Editing a nanobody against a RelE/ParE family toxin

The target is a RelE/ParE family toxin from a type II toxin-antitoxin system of Stenotrophomonas.

Target sequence: MIHDFAYGVGVKIYQVRITASAQGQLDAWEFEHSQKFDWSAADAYIDDFVEDARTLSDNPLRGTLVTVGGNVFRQITGLRTLCRISYDVDEDCAYVDVLDFRRASK

Starting nanobody, numbered sequentially along the chain: QVQLQESGGGLVQAGGSLRLSCAASGSISSIAVFGWYRQAPGKEREFVAAIDSGGITAYADSVKGRFTISRDNAKNTVYLQMNSLKPEDTAVYYCAVDNPGEEYPIYWGQGTQVTVSS

Predicted structure:
């Protein structure tokens, strides 16, 4: 909960949305993990990625601006998973769209 | 390029404390992120705590309020202070680092055993 005591100063909270492409990654990794372990373990594994993405509801502009092929987006390292999360911020509508999760190759 | 060495594990009674250390050597990025992860027998490795270069931390819900991650940048060492230990904390604890600027930026230590007896 916000503990800001100054009127007119508030923490802007963004709605974090996971795009169909990024959700497809999570679904594929959940299935992959369930084959190696079980569905409970796979669900817990994916929860960490979702929780890393959810941190973007607060101060998503902290992410590094990245340009690839003329497209600009932001990136953070998720602390729980150490994955790179690529996302866009719509400041006017207060949305964050998670575009991609990139797991470490090892 | 990067090597991680954990230490400080051992056998402790429930309610006790341990402090884990993770010494990093090699070419460590100034924006590297360090984390602690643990794996109990028959279970997969799970997140415990992490700290970024700016000192921002994250903790697994199961350890919040009991464990504290910290880092000493001068020594390239990361610590995990574990208080109020429970038998369910029994696991091998691994240190990991995300070292940006490399093709394979994640490095893992060999692990240190923590055993909490009831």
């Amino acid at each position: 909960m916000i503990h800001d005591f100054a009127y007119g100063v508030g923490v802007k909270i963004y709605q974090v949305r996971i795009t169909a492409s990024a959700q497809g990654q999570l679904d594929a990794w959940e299935f992959e993990h369930s084959q190696k372990f079980d569905w409970s373990a796979a669900d817990a594994y994916i929860d960490d990625f979702v929780e890393d993405a959810r941190t973007l509801s607060d101060n998503p502009l902290r992410g590094t601006l990245v340009t690839v092929g003329g497209n600009v987006f932001r990136q953070i390292t998720g602390l729980r998973t150490l994955c790179r999360i690529s996302y866009d911020v719509d400041e006017d509508c207060a949305y964050v769209d998670v575009l991609d999760f990139r797991r470490a190759s090892k | 390029q990067v090597q991680l060495q954990e230490s400080g594990g051992g056998l402790v009674q429930a309610g006790g404390s341990l402090r884990l250390s993770c010494a990093a050597s090699g070419s460590i990025s100034s924006i590297a992120v360090f984390g602690w992860y643990r794996q109990a027998p028959g279970k997969e490795r799970e997140f415990v705590a992490a700290i970024d270069s700016g000192g921002i931390t994250a903790y697994a819900d199961s350890v919040k309020g009991r464990f504290t991650i910290s880092r000493d940048n001068a020594k390239n060492t990361v610590y995990l202070q574990m208080n109020s230990l429970k038998p369910e904390d029994t696991a091998v604890y691994y240190c990991a680092v995300d070292n940006p600027g490399e093709e394979y930026p994640i490095y893992w230590g060999q692990g240190t055993q923590v055993t909490v007896s009831s």

Nothing here is measured in a lab: every structure and every outcome is a computed prediction.

The binder's A96 and Y104, both in CDR3, lightly touch the target's L82 and S105, respectively. Does A96→M + Y104→T improve binding, or is it a liability? It's a predicted liability, and the starting sequence remains the working design. No reliable bound structure emerges to show which edit is responsible.

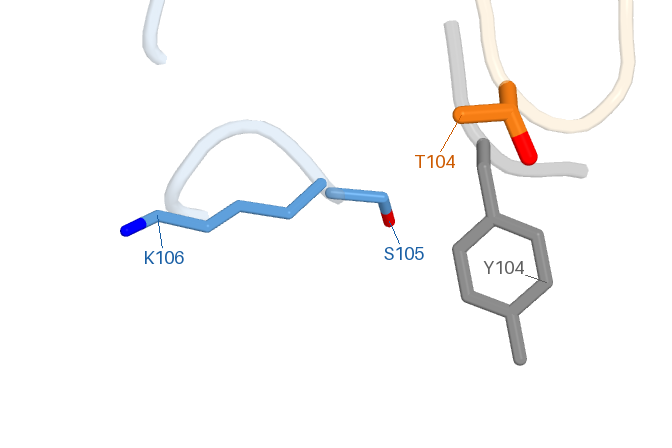
Y104→T near the target's S105 and K106, with the old side chain gray, the new one orange and target residues blue. These views use one predicted model apiece and draw its polar contacts as dashes; some don't hold up in repeat predictions, and the text doesn't count them.

In CDR2, the binder's D52 just grazes the target's L79. Does the D52→K variant outperform the working design at binding? No, it is predicted to underperform badly, with no dependable placement on the target. So faint a contact hardly explains this, though the aspartate may support its own loop in a way that a long, positive lysine cannot.

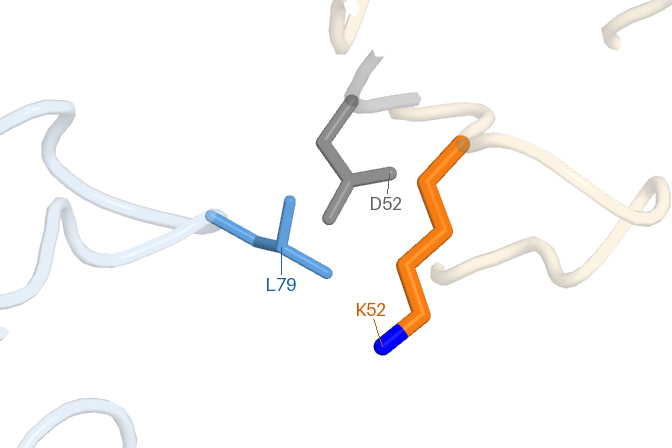
D52→K beside the target's L79.

The binder's P100 sits in CDR3 without any lasting target contact. Is P100→T a gain or a loss for binding? Seemingly neither: the prediction is a wash, and proline stays. The threonine brushes the target's T77, while the binder's D98 loses its salt bridge to the target's R84.

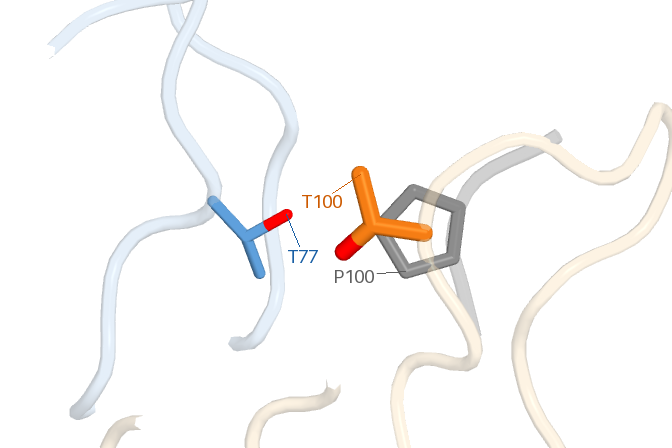
P100→T near the target's T77, with the old binder laid onto the new pose.

Further along CDR3 from the free P100, the binder's I106 rests against the target's L82 and A104. Does P100→Q + I106→L still hold onto the target as well as before? Yes, about as well in the prediction, and neither edit is kept. Glutamine skims the target's T77 and R84, and leucine keeps L82 but gives up A104. A similarly sized hydrophobic side chain seems adequate at 106.

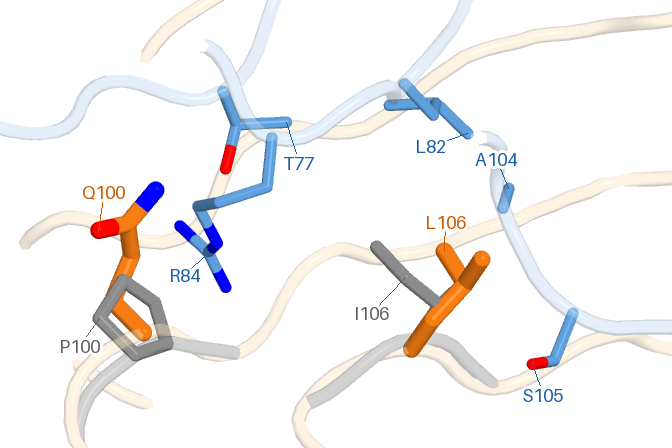
P100→Q + I106→L among the target's T77, L82, R84 and A104, with the old binder laid onto the new pose.

The working design still has P100, with no regular partner on the target. How does binding shift, if at all, with P100→G? Predicted binding shifts upward, and this becomes the working design. Glycine makes no lasting contact either, so the benefit may come from the backbone: replacing a rigid proline could let CDR3 settle more comfortably.

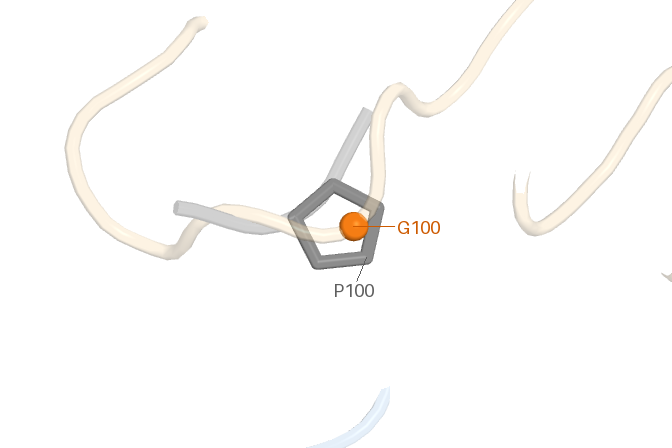
P100→G, with the old binder laid onto the new pose and no target residue close enough to draw.

The binder's new G100 has no side chain to offer the target. Does G100→I improve binding, or is it a liability? It's a liability in the prediction, so glycine stays. Isoleucine finds no steady partner, and its branched side chain restricts the backbone, which fits the idea that this position benefits from freedom to bend.

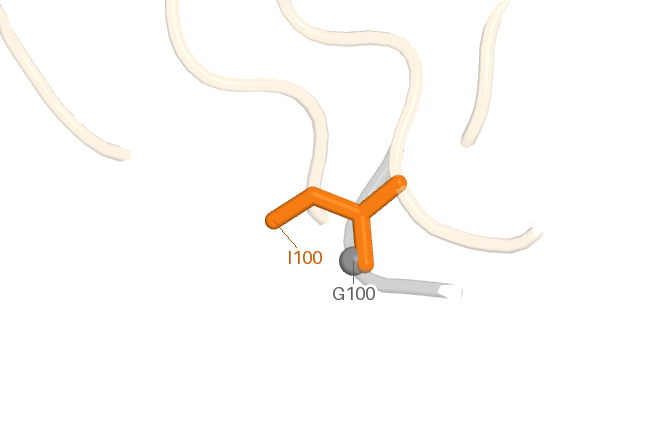
G100→I, with no target residue close enough to draw.

The binder's V33, in CDR1, leans on the target's L79, while A96 grazes the target's L82 and G100 stays clear. Does V33→Y + A96→M + G100→N outperform the working design? No, its computed binding is far poorer, and its position on the target is uncertain. Crowding near the two leucines and the loss of glycine could both contribute.

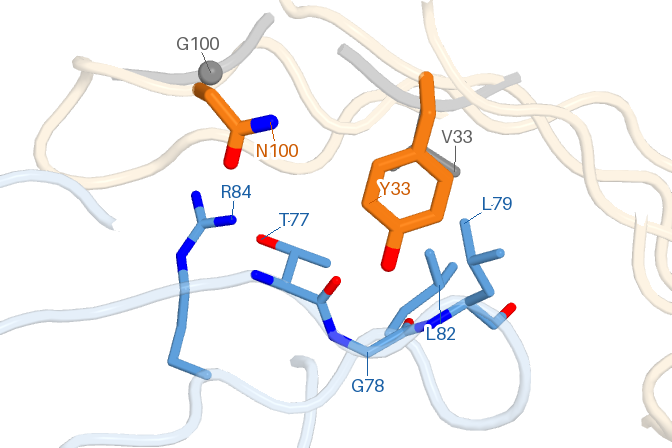
V33→Y and G100→N, laid onto the earlier design's pose near the target's T77, L79, L82 and R84.

In the working design, Y104 has a backbone hydrogen bond to the target's R84, and D52 lightly touches the target's L79. Is D52→Y + Y104→W a gain or a loss? Seemingly a large loss in predicted binding, with no trustworthy complex to inspect. Both edits add bulk, but replacing D52 has already proved costly alone, so tryptophan need not be the cause.

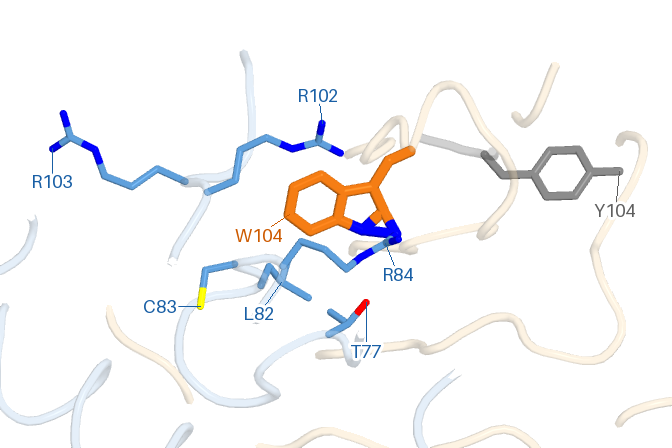
Y104→W near the target's L82, C83, R84 and R102.

The binder's A50, in CDR2, sits against the target's L79, and I106 against the target's L82. Does A50→W + I106→W still hold on as well as before? No, it is expected to hold on far less well, and no clear binding arrangement appears. Where alanine and isoleucine already reach the target, there may be no room for tryptophan's double ring.

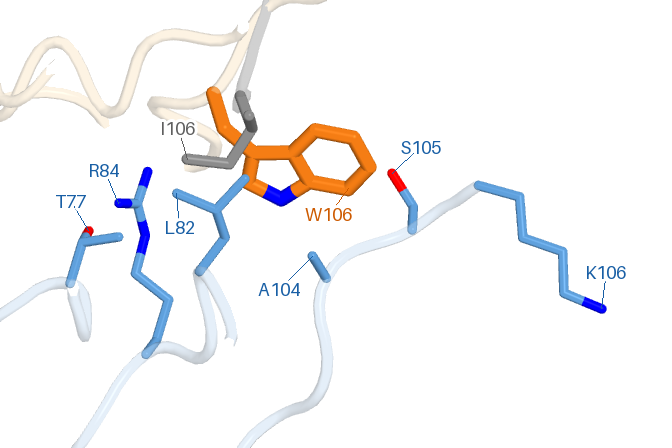
I106→W, laid onto the earlier design's pose near the target's L82, R84 and A104.

The binder's D52 and A58 both meet the target's L79 from CDR2, the aspartate faintly and the alanine closely. How does binding shift, if at all, with D52→I + A58→N? Predicted binding shifts sharply downward, leaving no reliable view of the contacts. Losing the aspartate might be enough to cause this, so the asparagine is hard to judge.

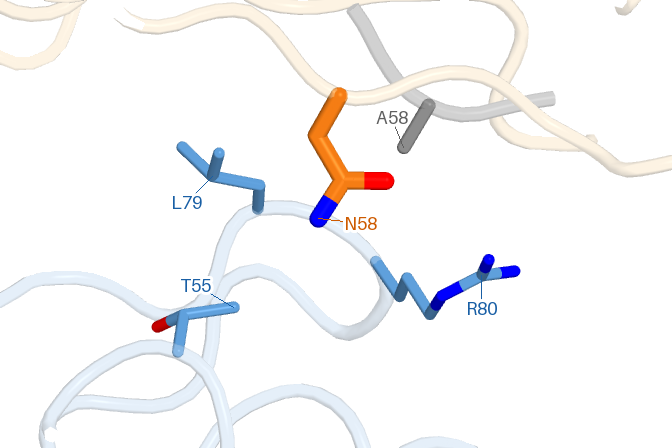
A58→N near the target's T55, L79 and R80.

Also in CDR2, the binder's Y59 now only skims the target's R80, much as D52 skims the target's L79. Does D52→V + Y59→D improve binding, or is it a liability? It's a severe predicted liability, without a settled complex. A new aspartate at 59 apparently cannot replace the one at 52, although removing the tyrosine may carry its own cost.

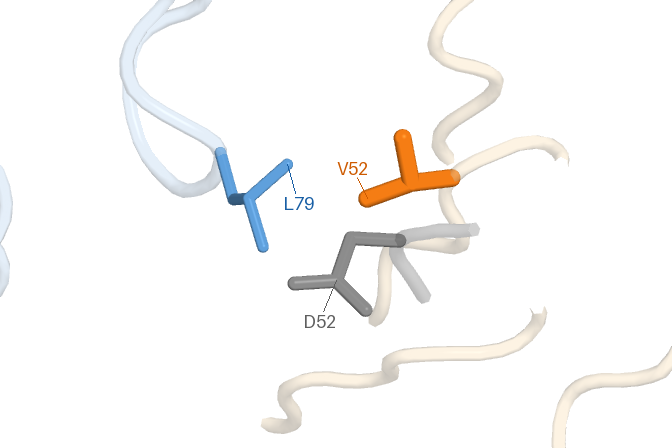
D52→V beside the target's L79.

The binder's D98, in CDR3, presses against and hydrogen-bonds to the target's T77 and forms a salt bridge with its R84. The binder's I56 (CDR2) and G101 (CDR3) brush the target's L79 and R84, respectively. Does I56→Y + D98→E + G101→R outperform the working design? No, they are predicted to perform alike, and the edits are dropped. Glutamate preserves the aspartate's interactions and also reaches the target's L82, suggesting that either acid can serve. Tyrosine only grazes the target's N59 and L79, and arginine its R84.

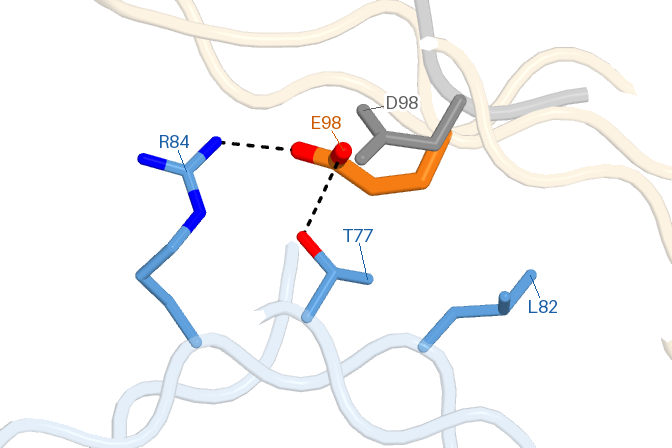
D98→E among the target's T77, L82 and R84, with the old binder laid onto the new pose.

The binder's A50 and A58 both nestle against the target's L79, with Y59 at the edge of the target's R80. Is A50→V + A58→E + Y59→W a gain or a loss? Seemingly a heavy loss in computed binding, with no convincing fit. All three side chains grow, which may overfill the space between CDR2 and this target loop.

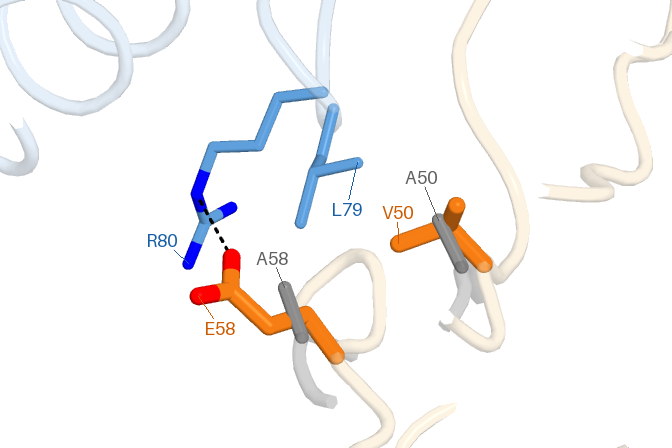
A50→V and A58→E beside the target's L79 and R80.

The binder's V33 lies against the target's L79, and E102, in CDR3, just reaches the target's V66 and Q75. Does V33→F + E102→F still hold on as well as before? No, its modelled hold is much weaker and its placement unresolved. This is another poor design with an aromatic ring at 33, hinting at limited room, though the lost charge at 102 could matter too.

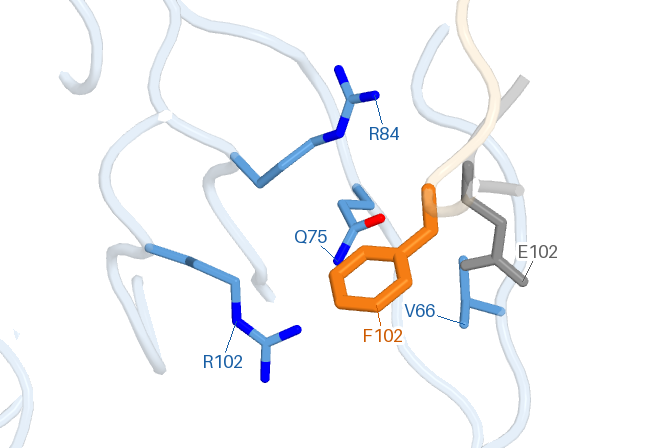
E102→F near the target's V66, Q75, R84 and R102.

The binder's I56 makes only glancing contact with the target's L79, and E103, in CDR3, has no steady partner. How does binding shift, if at all, with I56→L + E103→D? It shifts upward in the prediction, and both edits enter the working design. Leucine fits against the target's L79, aspartate brushes its R102 and S105, and the binder's Y104 now lies against the target's R84 and R102. Either the closer leucine contact or a better seated CDR3 could explain the gain.

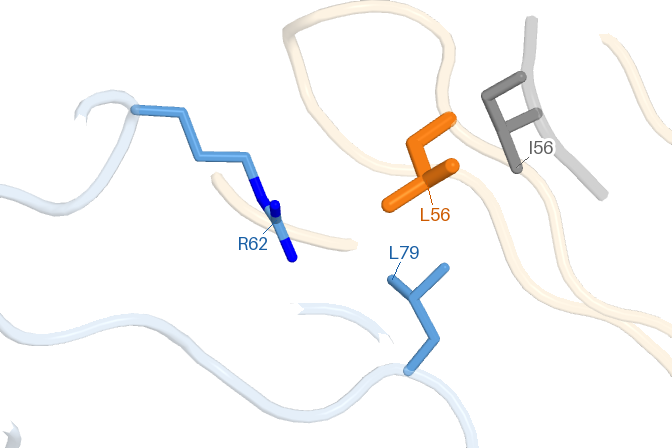
I56→L near the target's R62 and L79.

The binder's V33 now rests on the target's T77 and L82, A50 on its L79, and Y104 on its R84 and R102. Does V33→T + A50→L + Y104→L improve binding, or is it a liability? It's a major predicted liability, and no credible complex forms. Leucine lacks the flat ring that suits arginine neighbors, but added polarity at 33 or bulk at 50 may also be responsible.

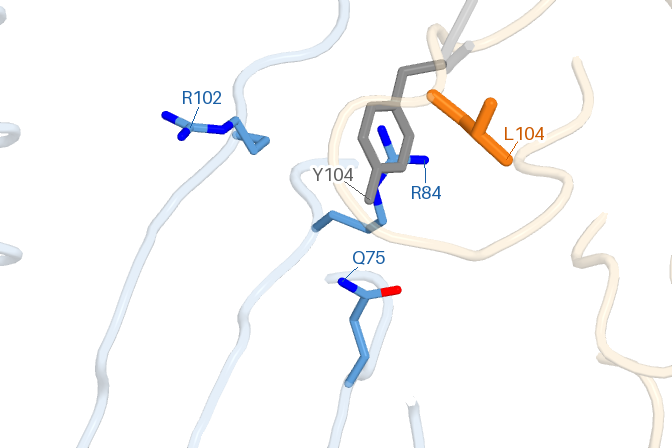
Y104→L near the target's Q75, R84 and R102.

The binder's A50 and L56 share the target's L79, while Y104 meets the same target arginines. Does A50→Q + L56→H + Y104→K outperform the working design? No, it is predicted to fall far short, with no dependable structure. Plausibly, polar side chains suit the leucine poorly, and lysine's positive charge is unwelcome beside arginines.

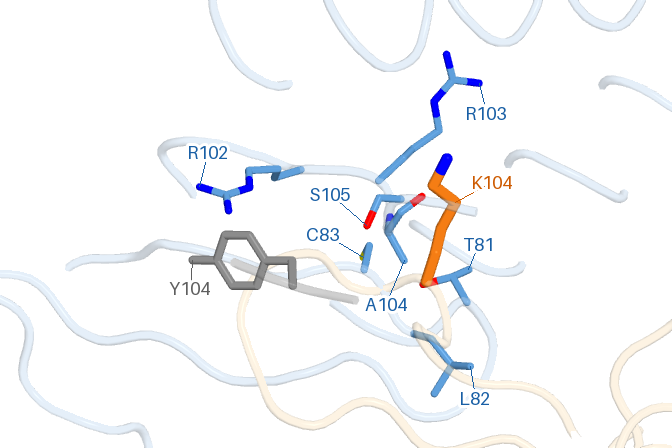
Y104→K, laid onto the earlier design's pose near the target's L82, R102, R103 and A104.

The binder's small A96 still makes only slight contact with the target's L82. Is A96→F a gain or a loss? Seemingly a large loss for predicted binding. Phenylalanine does press against L82, but the binder's framework residue Y37 loses both its contact with that leucine and its hydrogen bond to the target's L79 backbone. The binder's D98 also loses its hydrogen bond to the target's T77. The ring appears to win its contact by displacing useful neighbors.

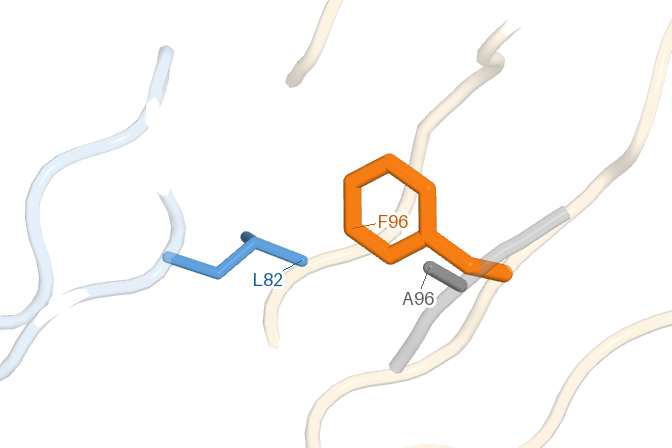
A96→F beside the target's L82.

The binder's L56 and A58 lie against the target's L79, and P105, in CDR3, grazes the target's S105. Does L56→I + A58→D + P105→F still hold on as well as before? Yes, and far better in the prediction, making this the working design. The new aspartate fits against the target's L79 and R80 and forms a salt bridge with R80, despite the like charge of the target's own D52 nearby. The restored isoleucine only brushes L79, and phenylalanine has no steady contact, but the binder's Y104 gains a hydrogen bond to the target's A104 backbone. The salt bridge is an appealing explanation, though removing proline may also help CDR3, and neither edit is tested alone.

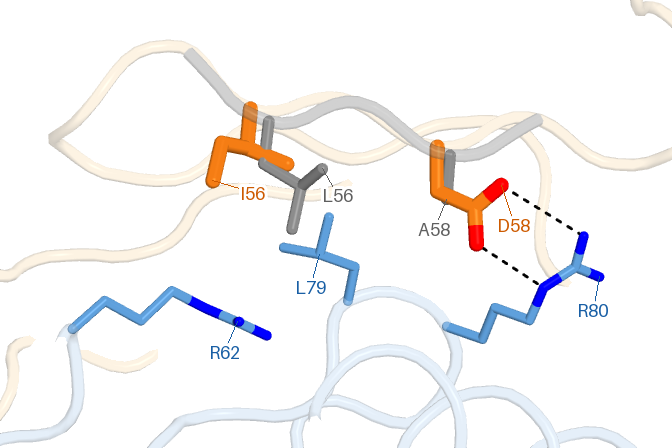
A58→D and L56→I near the target's R62, L79 and R80.

That design is the best overall. It carries A58→D + P100→G + E103→D + P105→F, has a confidently modelled interface, and is predicted to bind far better than the start.

Final sequence: QVQLQESGGGLVQAGGSLRLSCAASGSISSIAVFGWYRQAPGKEREFVAAIDSGGITDYADSVKGRFTISRDNAKNTVYLQMNSLKPEDTAVYYCAVDNGGEDYFIYWGQGTQVTVSS

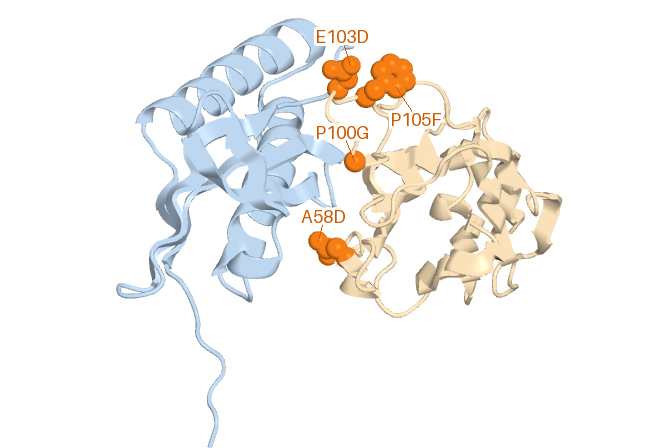
The final complex, with the target pale blue, the binder pale orange and side chains that differ from the start as orange spheres.

The predictions favor a binder that fits closely around the target's loop from L79 to L82. Compact side chains suit this patch, with the binder's A50 on L79 and its V33 and I106 on L82. The framework helps too: Y37 hydrogen-bonds to the loop's backbone, F47 lies against the target's R80, and E44 reaches the target's helical H33 and F37.

Around this patch, the favored design pairs acids with the target's arginines, D58 with R80 and D98 with R84, and glutamate appears tolerated at 98. The binder's Y104 offers a ring to the target's R84 and R102 and hydrogen-bonds to the nearby target backbone. Glycine is preferred at binder position 100, the only edit that improves predicted binding when tried alone.

The predictions argue most directly against phenylalanine at binder position 96 and lysine at 52, and every design that gives up the binder's D52 fares poorly. They also discourage aromatic rings at 33, larger residues at 50 and replacing Y104, although those warnings rest only on combined edits.